# Varying a minibinder against a Streptomyces ACT domain-containing protein

The target is an ACT domain-containing protein from Streptomyces.

Target sequence: MSAATQSATYAAPSEALKPRTRPRGAVLRIDVVATPLAVARVALILAHRQFDVLTMDVAAPVDGLRRITIEVDTTDEIRVRQLIKFLNRSLEVVKVVWRNG

Starting binder sequence: DPFPYSSEEVARRLARKVRARVDAMPGLSPGEKARLSRERFLAFLRNAGPGQVSPEATEKIMRELGFIQ

Structure prediction before any mutation:
Amino acid sequence: MSAATQSATYAAPSEALKPRTRPRGAVLRIDVVATPLAVARVALILAHRQFDVLTMDVAAPVDGLRRITIEVDTTDEIRVRQLIKFLNRSLEVVKVVWRNG
Amino acid sequence: DPFPYSSEEVARRLARKVRARVDAMPGLSPGEKARLSRERFLAFLRNAGPGQVSPEATEKIMRELGFIQ
């Protein structure tokens, strides 16, 4: 019974017709000074603190600043606020915005 | 999307972070903290700063944060 259900296409019409509008996890916008190491430092903070990154978008720099947008696989407010604190410790980080919190 | 920060505002935010890092270091007098904060702030601005920040704005920020008298 359950095997037949899973053997069908998983692109079910209901998921295609009514996608959820909210992101799966916490979405952070990180404005950084666009040094050569800024993106690497953000990535290392995420890895060292064991956040599972769902997406990471790195925009081209403008006037020496760069916007990095990430989604991490957690909605735990305590964990997300800790991540924001860790990011803000970096000298390159100008501002962190929790877009869906 | 253009950023809503001037180079001076970015530098001021950097200075606050430098001060917070130095203030958290044990075993430093207030004078030592001020001197170390100044040194690190100026080094960052020279090497990877947020664009051009005038010497006047740099000095203003350092006075605001207590890096100089």

Every structure and binding outcome here is a computed prediction, and none has been measured.

## Round 1: A48T

Ala48, in the binder's second helix, rests against the target's Thr35. What happens when A48T puts a larger, branched side chain there?

Result: Computed binding is about the same, and Ala48 stays. Threonine lies against the target's Val33 instead of Thr35, apparently trading one small contact for another of similar worth.

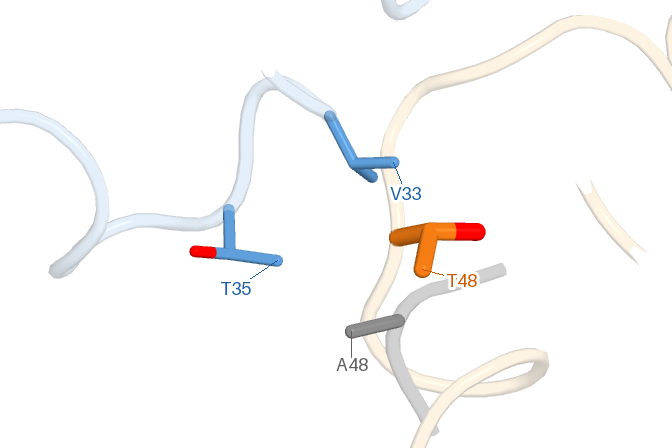
A48T, with the old side chain in gray, the new one in orange and the target's Val33 and Thr35 in blue. Throughout, dashed lines are the polar contacts of just the one model drawn; the discussion ignores those that don't recur across predictions.

## Round 2: R13N

In the binder's first helix, Arg13 hydrogen-bonds to the backbone of the target's Val94. How does the shorter, neutral side chain of R13N compare?

Result: The mutation is predicted to improve binding and is carried forward. Asn13 bonds to the backbone of the target's Val93 instead. A compact amide may suit this stretch because it has less flexibility to lose on binding than arginine.

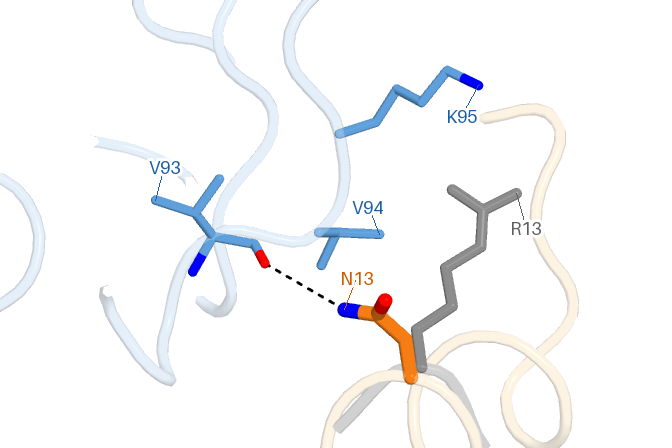
R13N beside the target's Val93, Val94 and Lys95.

## Round 3: Y5V

Tyr5, in the binder's opening loop, hydrogen-bonds to the target's Asp31 and lies against Asp31, Val94 and Lys95. What does Y5V do to the best design so far?

Result: Computed binding goes down sharply, so Tyr5 stays. The variant cannot be placed reliably on the target. Valine has neither tyrosine's reach nor its hydroxyl, which probably costs both the packing and the hydrogen bond.

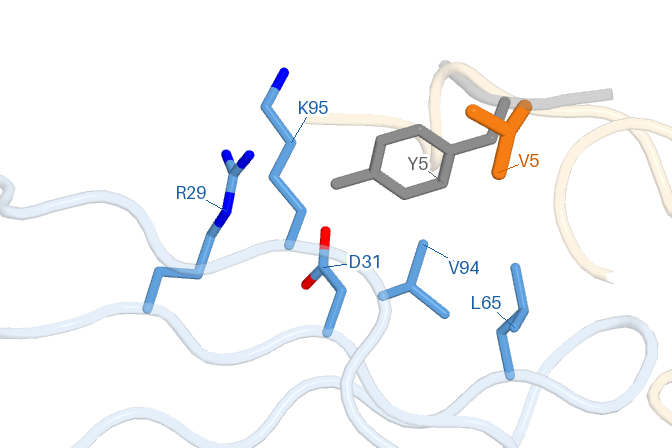
Y5V with the target's Asp31, Leu65, Val94 and Lys95.

## Round 4: K17G

The binder's Lys17, in the first helix, hydrogen-bonds to the target backbone at Asn88, Ser90 and Val93 and leans on Leu91. What follows when K17G removes the side chain?

Result: The calculation strongly disfavors the mutation, and it is dropped. No dependable bound arrangement emerges. Lysine's ammonium group probably anchors the binder among backbone carbonyls, and glycine may also loosen the helix.

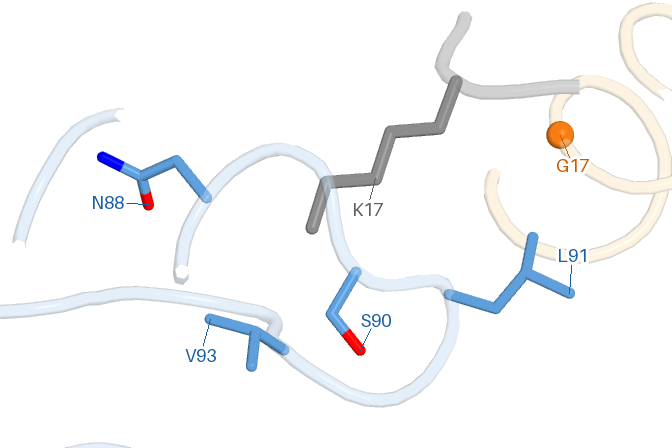
K17G with the target's Asn88, Ser90, Leu91 and Val93.

## Round 5: F3A

Phe3, in the binder's opening loop, sits against the target's Asp31, Leu65, Arg66 and Arg67. How does the design respond when F3A leaves a methyl group in its place?

Result: F3A is predicted to impair binding severely and is not kept. The binder's position becomes uncertain, suggesting that the ring's broad contact with these strands helps hold it in place.

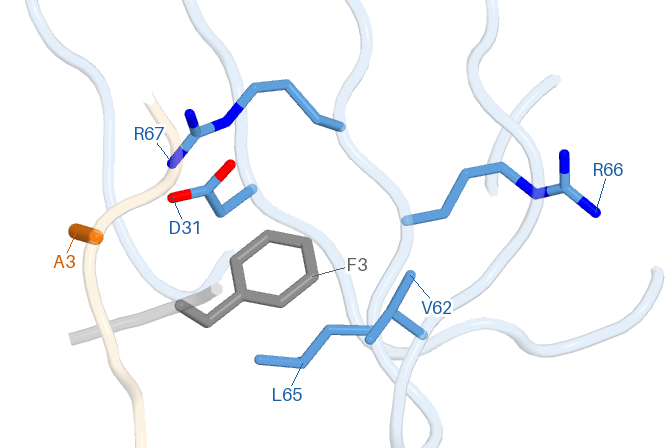
F3A near the target's Asp31, Leu65, Arg66 and Arg67.

## Round 6: G49M

Gly49, in the loop after the binder's second helix, only grazes the target's Gly64. What comes of adding a long, nonpolar side chain with G49M?

Result: Computed binding goes up, and Met49 joins Asn13 in the best design so far. Methionine settles against the target's Val33, while the binder's Phe44 loses a contact with that residue. The flexible side chain may cover this hydrophobic spot more effectively.

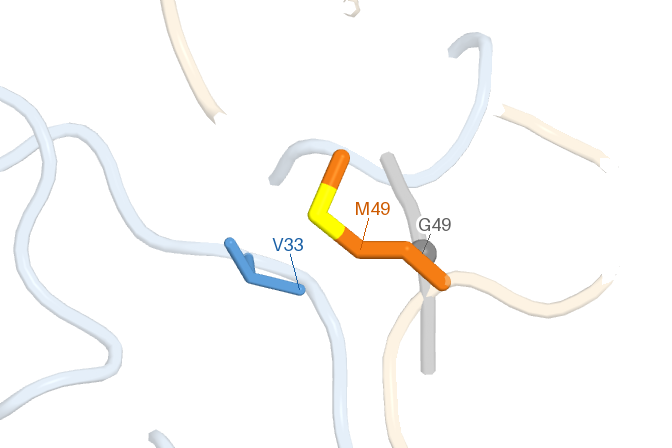
G49M beside the target's Val33.

## Round 7: F3P

The binder's Phe3 still lies across the target's Asp31 and Leu65 through Arg67. How does F3P, which ties a small ring into the loop backbone, fare?

Result: Proline is heavily disfavored by the calculation, and Phe3 stays. Pro3 makes no lasting contact with the target, probably because its ring cannot extend to the surface that phenylalanine covers.

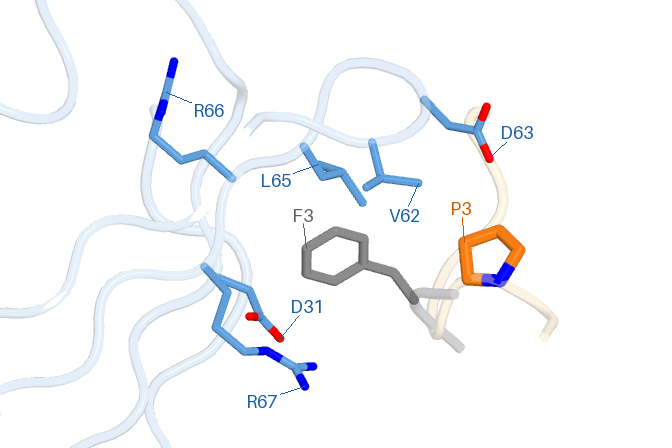
F3P with the target's Asp31, Leu65, Arg66 and Arg67.

## Round 8: S37A

Ser37, in the binder's second helix, has no consistent contact with the target. Does removing its hydroxyl with S37A matter?

Result: Predicted binding is essentially unchanged, and the mutation is not adopted. Ala37 does not engage the target either, which likely explains the indifference.

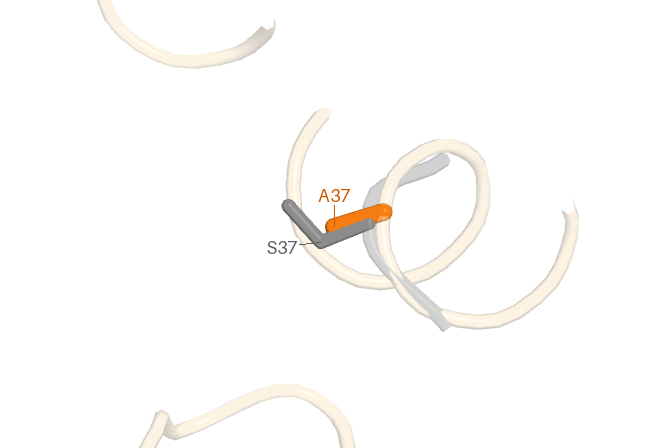
S37A, with no target residue near enough to be drawn.

## Round 9: F44R

Phe44, in the binder's second helix, presses against the target's Leu91 and Glu92. What is the effect of bringing in a positive charge with F44R?

Result: Computed binding falls steeply, so Phe44 is retained. Arg44 forms a salt bridge with Glu92, and the binder's Ala48 gains contact with the target's Val33, but the new charge sits close to the target's Arg41. Repulsion and the loss of aromatic packing probably outweigh those gains.

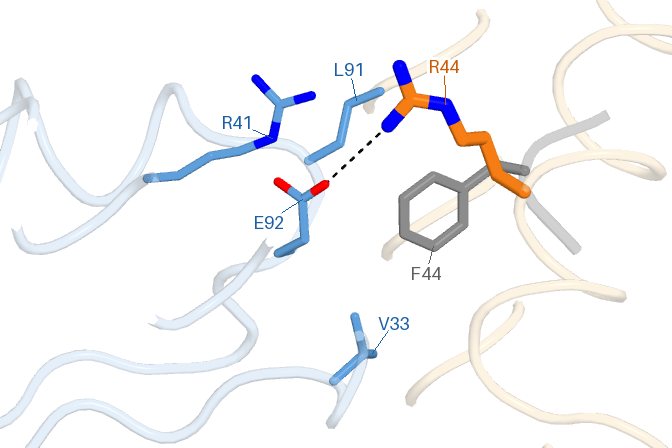
F44R among the target's Val33, Arg41, Leu91 and Glu92.

## Round 10: R21H

Arg21, in the binder's first helix, hydrogen-bonds to the backbone of the target's Arg89 and rests on Leu91. How does histidine perform here in R21H?

Result: The calculation shows no clear preference, and Arg21 stays. His21 keeps the same interactions, and the binder's Phe44 regains contact with the target's Val33. Either side chain seems able to supply the hydrogen bond and the packing.

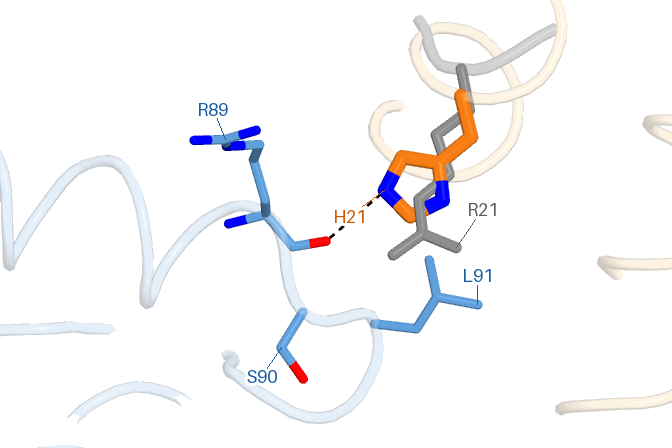
R21H beside the target's Arg89, Ser90 and Leu91.

## Round 11: F3L

The aromatic ring of the binder's Phe3 meets the target's Asp31, Leu65, Arg66 and Arg67. What if F3L offers an aliphatic side chain instead?

Result: The mutation is predicted to impair binding and is set aside. Leu3 holds on to Leu65 and Arg67 but loses Asp31 and Arg66. This partial coverage may explain why leucine costs less than alanine or proline.

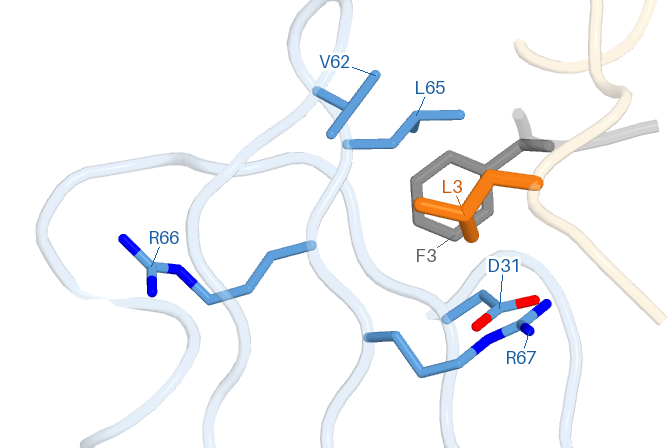
F3L against the target's Asp31, Leu65, Arg66 and Arg67.

## Round 12: K17R

The binder's Lys17 touches the target's Leu91 and bonds to the backbone of Asn88, Ser90 and Val93. What happens when K17R carries the same charge on a larger group?

Result: Computed binding goes down by a wide margin, and Lys17 remains. Arg17 keeps all those interactions and adds a hydrogen bond to Asn88, so the contacts do not explain the loss. Possibly the broad guanidinium group fits this site only with strain.

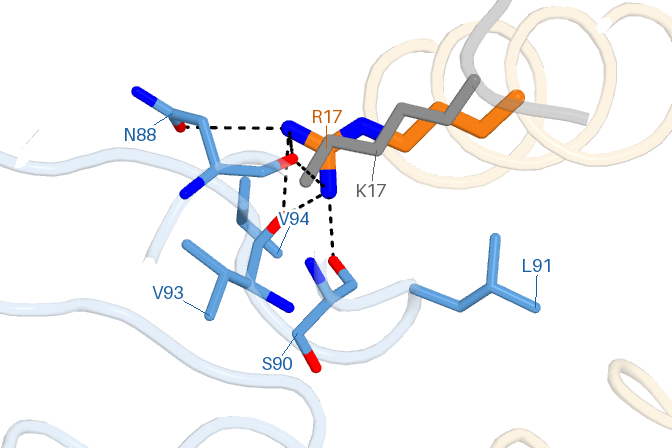
K17R among the target's Asn88, Ser90, Leu91, Val93 and Val94.

## Round 13: F3W

F3W enlarges the ring that the binder's Phe3 lays on the target's Asp31 and Leu65 through Arg67. Which way does computed binding move, if at all?

Result: It goes down, and Phe3 is kept. Trp3 touches the same residues and adds a hydrogen bond to the backbone of the target's Val62. Nothing in these contacts accounts for the decline, though the extra bulk may sit less comfortably.

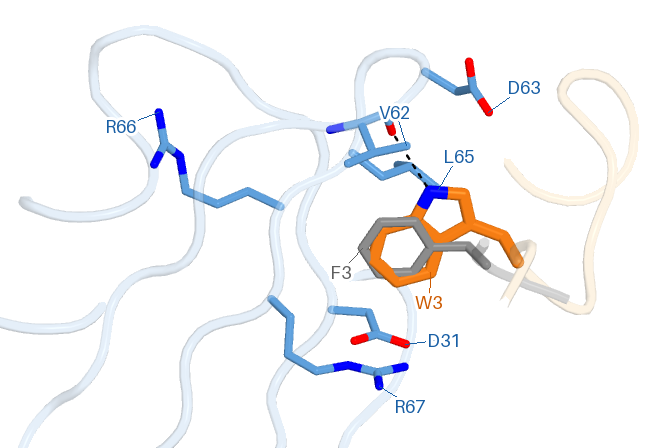
F3W with the target's Asp31, Val62, Leu65, Arg66 and Arg67.

## Round 14: N13E

The binder's Asn13 hydrogen-bonds to the backbone of the target's Val93. How does N13E, with its longer, acidic side chain, compare?

Result: Glutamate is disfavored by the calculation, so Asn13 stays. Glu13 loses the bond and merely brushes the target's Val94. Unlike asparagine or arginine, a carboxylate cannot donate a hydrogen bond to a backbone carbonyl, which is a likely cause.

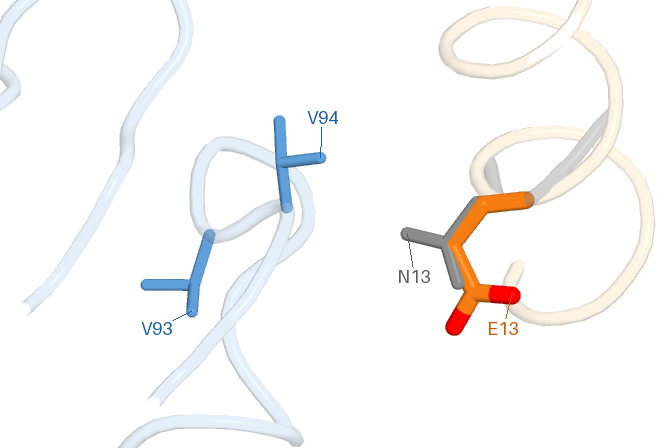
N13E next to the target's Val93 and Val94.

## Round 15: L14V

Leu14, in the binder's first helix, lies against the target's Leu91. What does shortening it with L14V do?

Result: The calculation favors valine, and Val14 enters the best design so far. It has only a glancing contact with Leu91, while the binder's Phe44 picks up the target's Val33. The smaller side chain may leave its neighbors room to settle against the target.

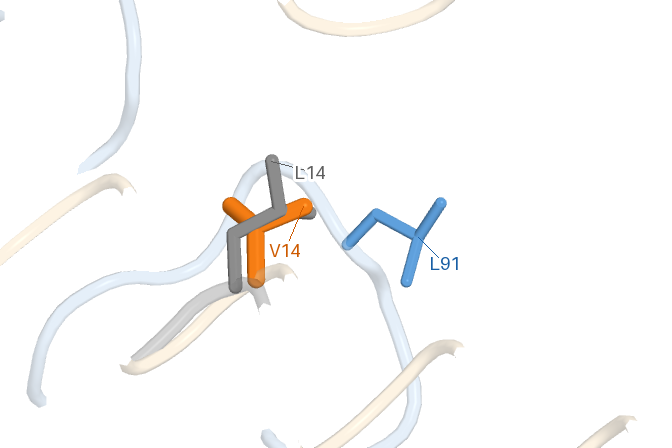
L14V beside the target's Leu91.

## Round 16: V14W

The binder's Val14 just reaches the target's Leu91. What happens when V14W places a large aromatic side chain there?

Result: The mutation is predicted to impair binding greatly, and Val14 stays. Trp14 lies on Leu91 and bonds to its backbone, and the binder's Val10 gains contact with the target's Leu65. However, the binder's Val18 and Phe44 both lose Leu91, suggesting that tryptophan crowds them out.

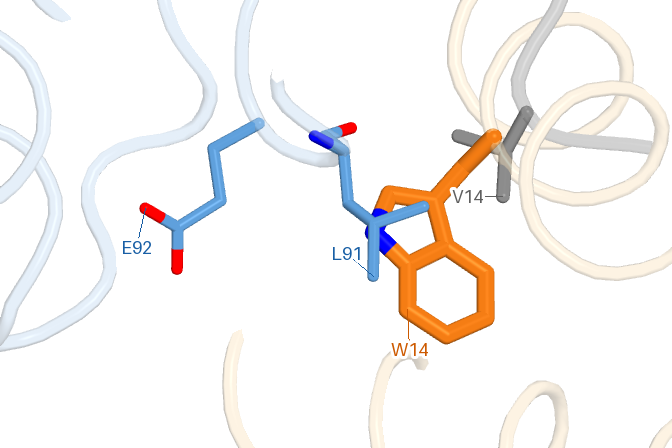
V14W with the target's Leu91 and Glu92.

## Round 17: F3S

The binder's Phe3 touches the target's Leu65 along with the charged Asp31, Arg66 and Arg67. How does a small polar side chain fare among them in F3S?

Result: Computed binding drops sharply, and the mutation is discarded. Ser3 only skims Leu65, and the binder's Phe44 loses the target's Val33. Despite its charges, this patch appears to need a broad nonpolar partner.

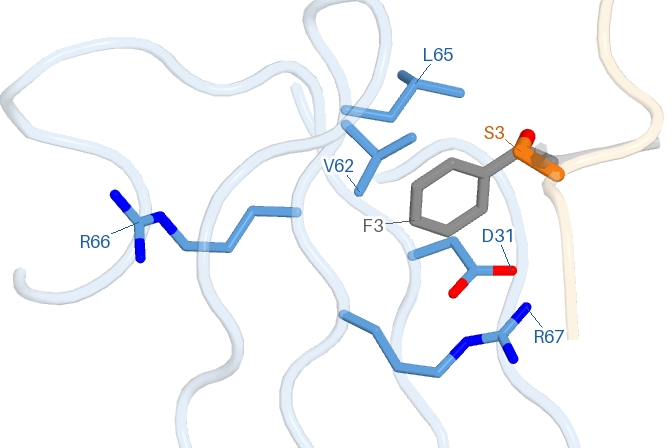
F3S near the target's Asp31, Leu65, Arg66 and Arg67.

## The best design overall

The best design carries R13N, L14V and G49M. Its predicted binding is far better than that of the starting design, and its interface is modelled with confidence.

Final binder sequence: DPFPYSSEEVARNVARKVRARVDAMPGLSPGEKARLSRERFLAFLRNAMPGQVSPEATEKIMRELGFIQ

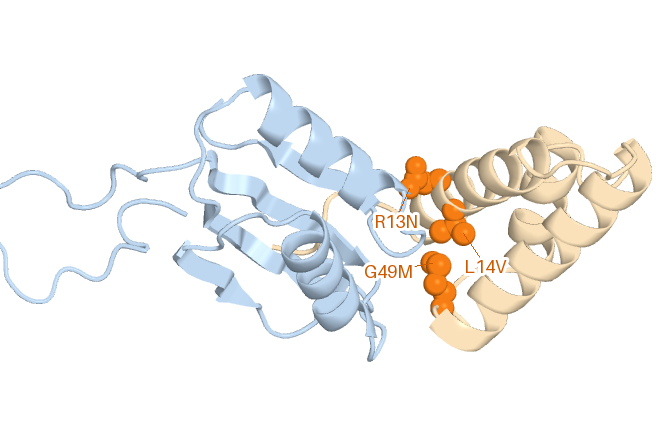
The final complex, with the target in pale blue, the binder in pale orange and the side chains that differ from the start as orange spheres.

## What this target wants from a binder

On the target's strands, the predictions favor aromatic residues from the binder's opening loop. Phe3 covers the target's Asp31 and Leu65 through Arg67. Leucine and tryptophan are poorer there, and alanine, proline and serine much poorer. The binder's Tyr5 bonds to the target's Asp31 and lies on Val94 and Lys95, a role valine does not fill, while the binder's Val10 adds packing on Val94.

Along the target backbone from Asn88 to Val93, the predictions favor hydrogen-bond donors of particular shapes. Binder position 17 calls for lysine, with even arginine strongly disfavored, whereas position 21 accepts arginine or histidine. At position 13, asparagine is preferred to arginine and glutamate.

Around the target's Leu91, the predictions favor nonpolar packing without crowding: the binder's Val18 and Phe44, with a small valine at position 14. Tryptophan at 14 is best avoided, as is arginine at 44, close to the target's Arg41. Methionine is preferred to glycine at binder position 49. None of Asn13, Val14 and Met49 is among the main contacts in the final model, so their value may lie partly in how they let the central residues sit.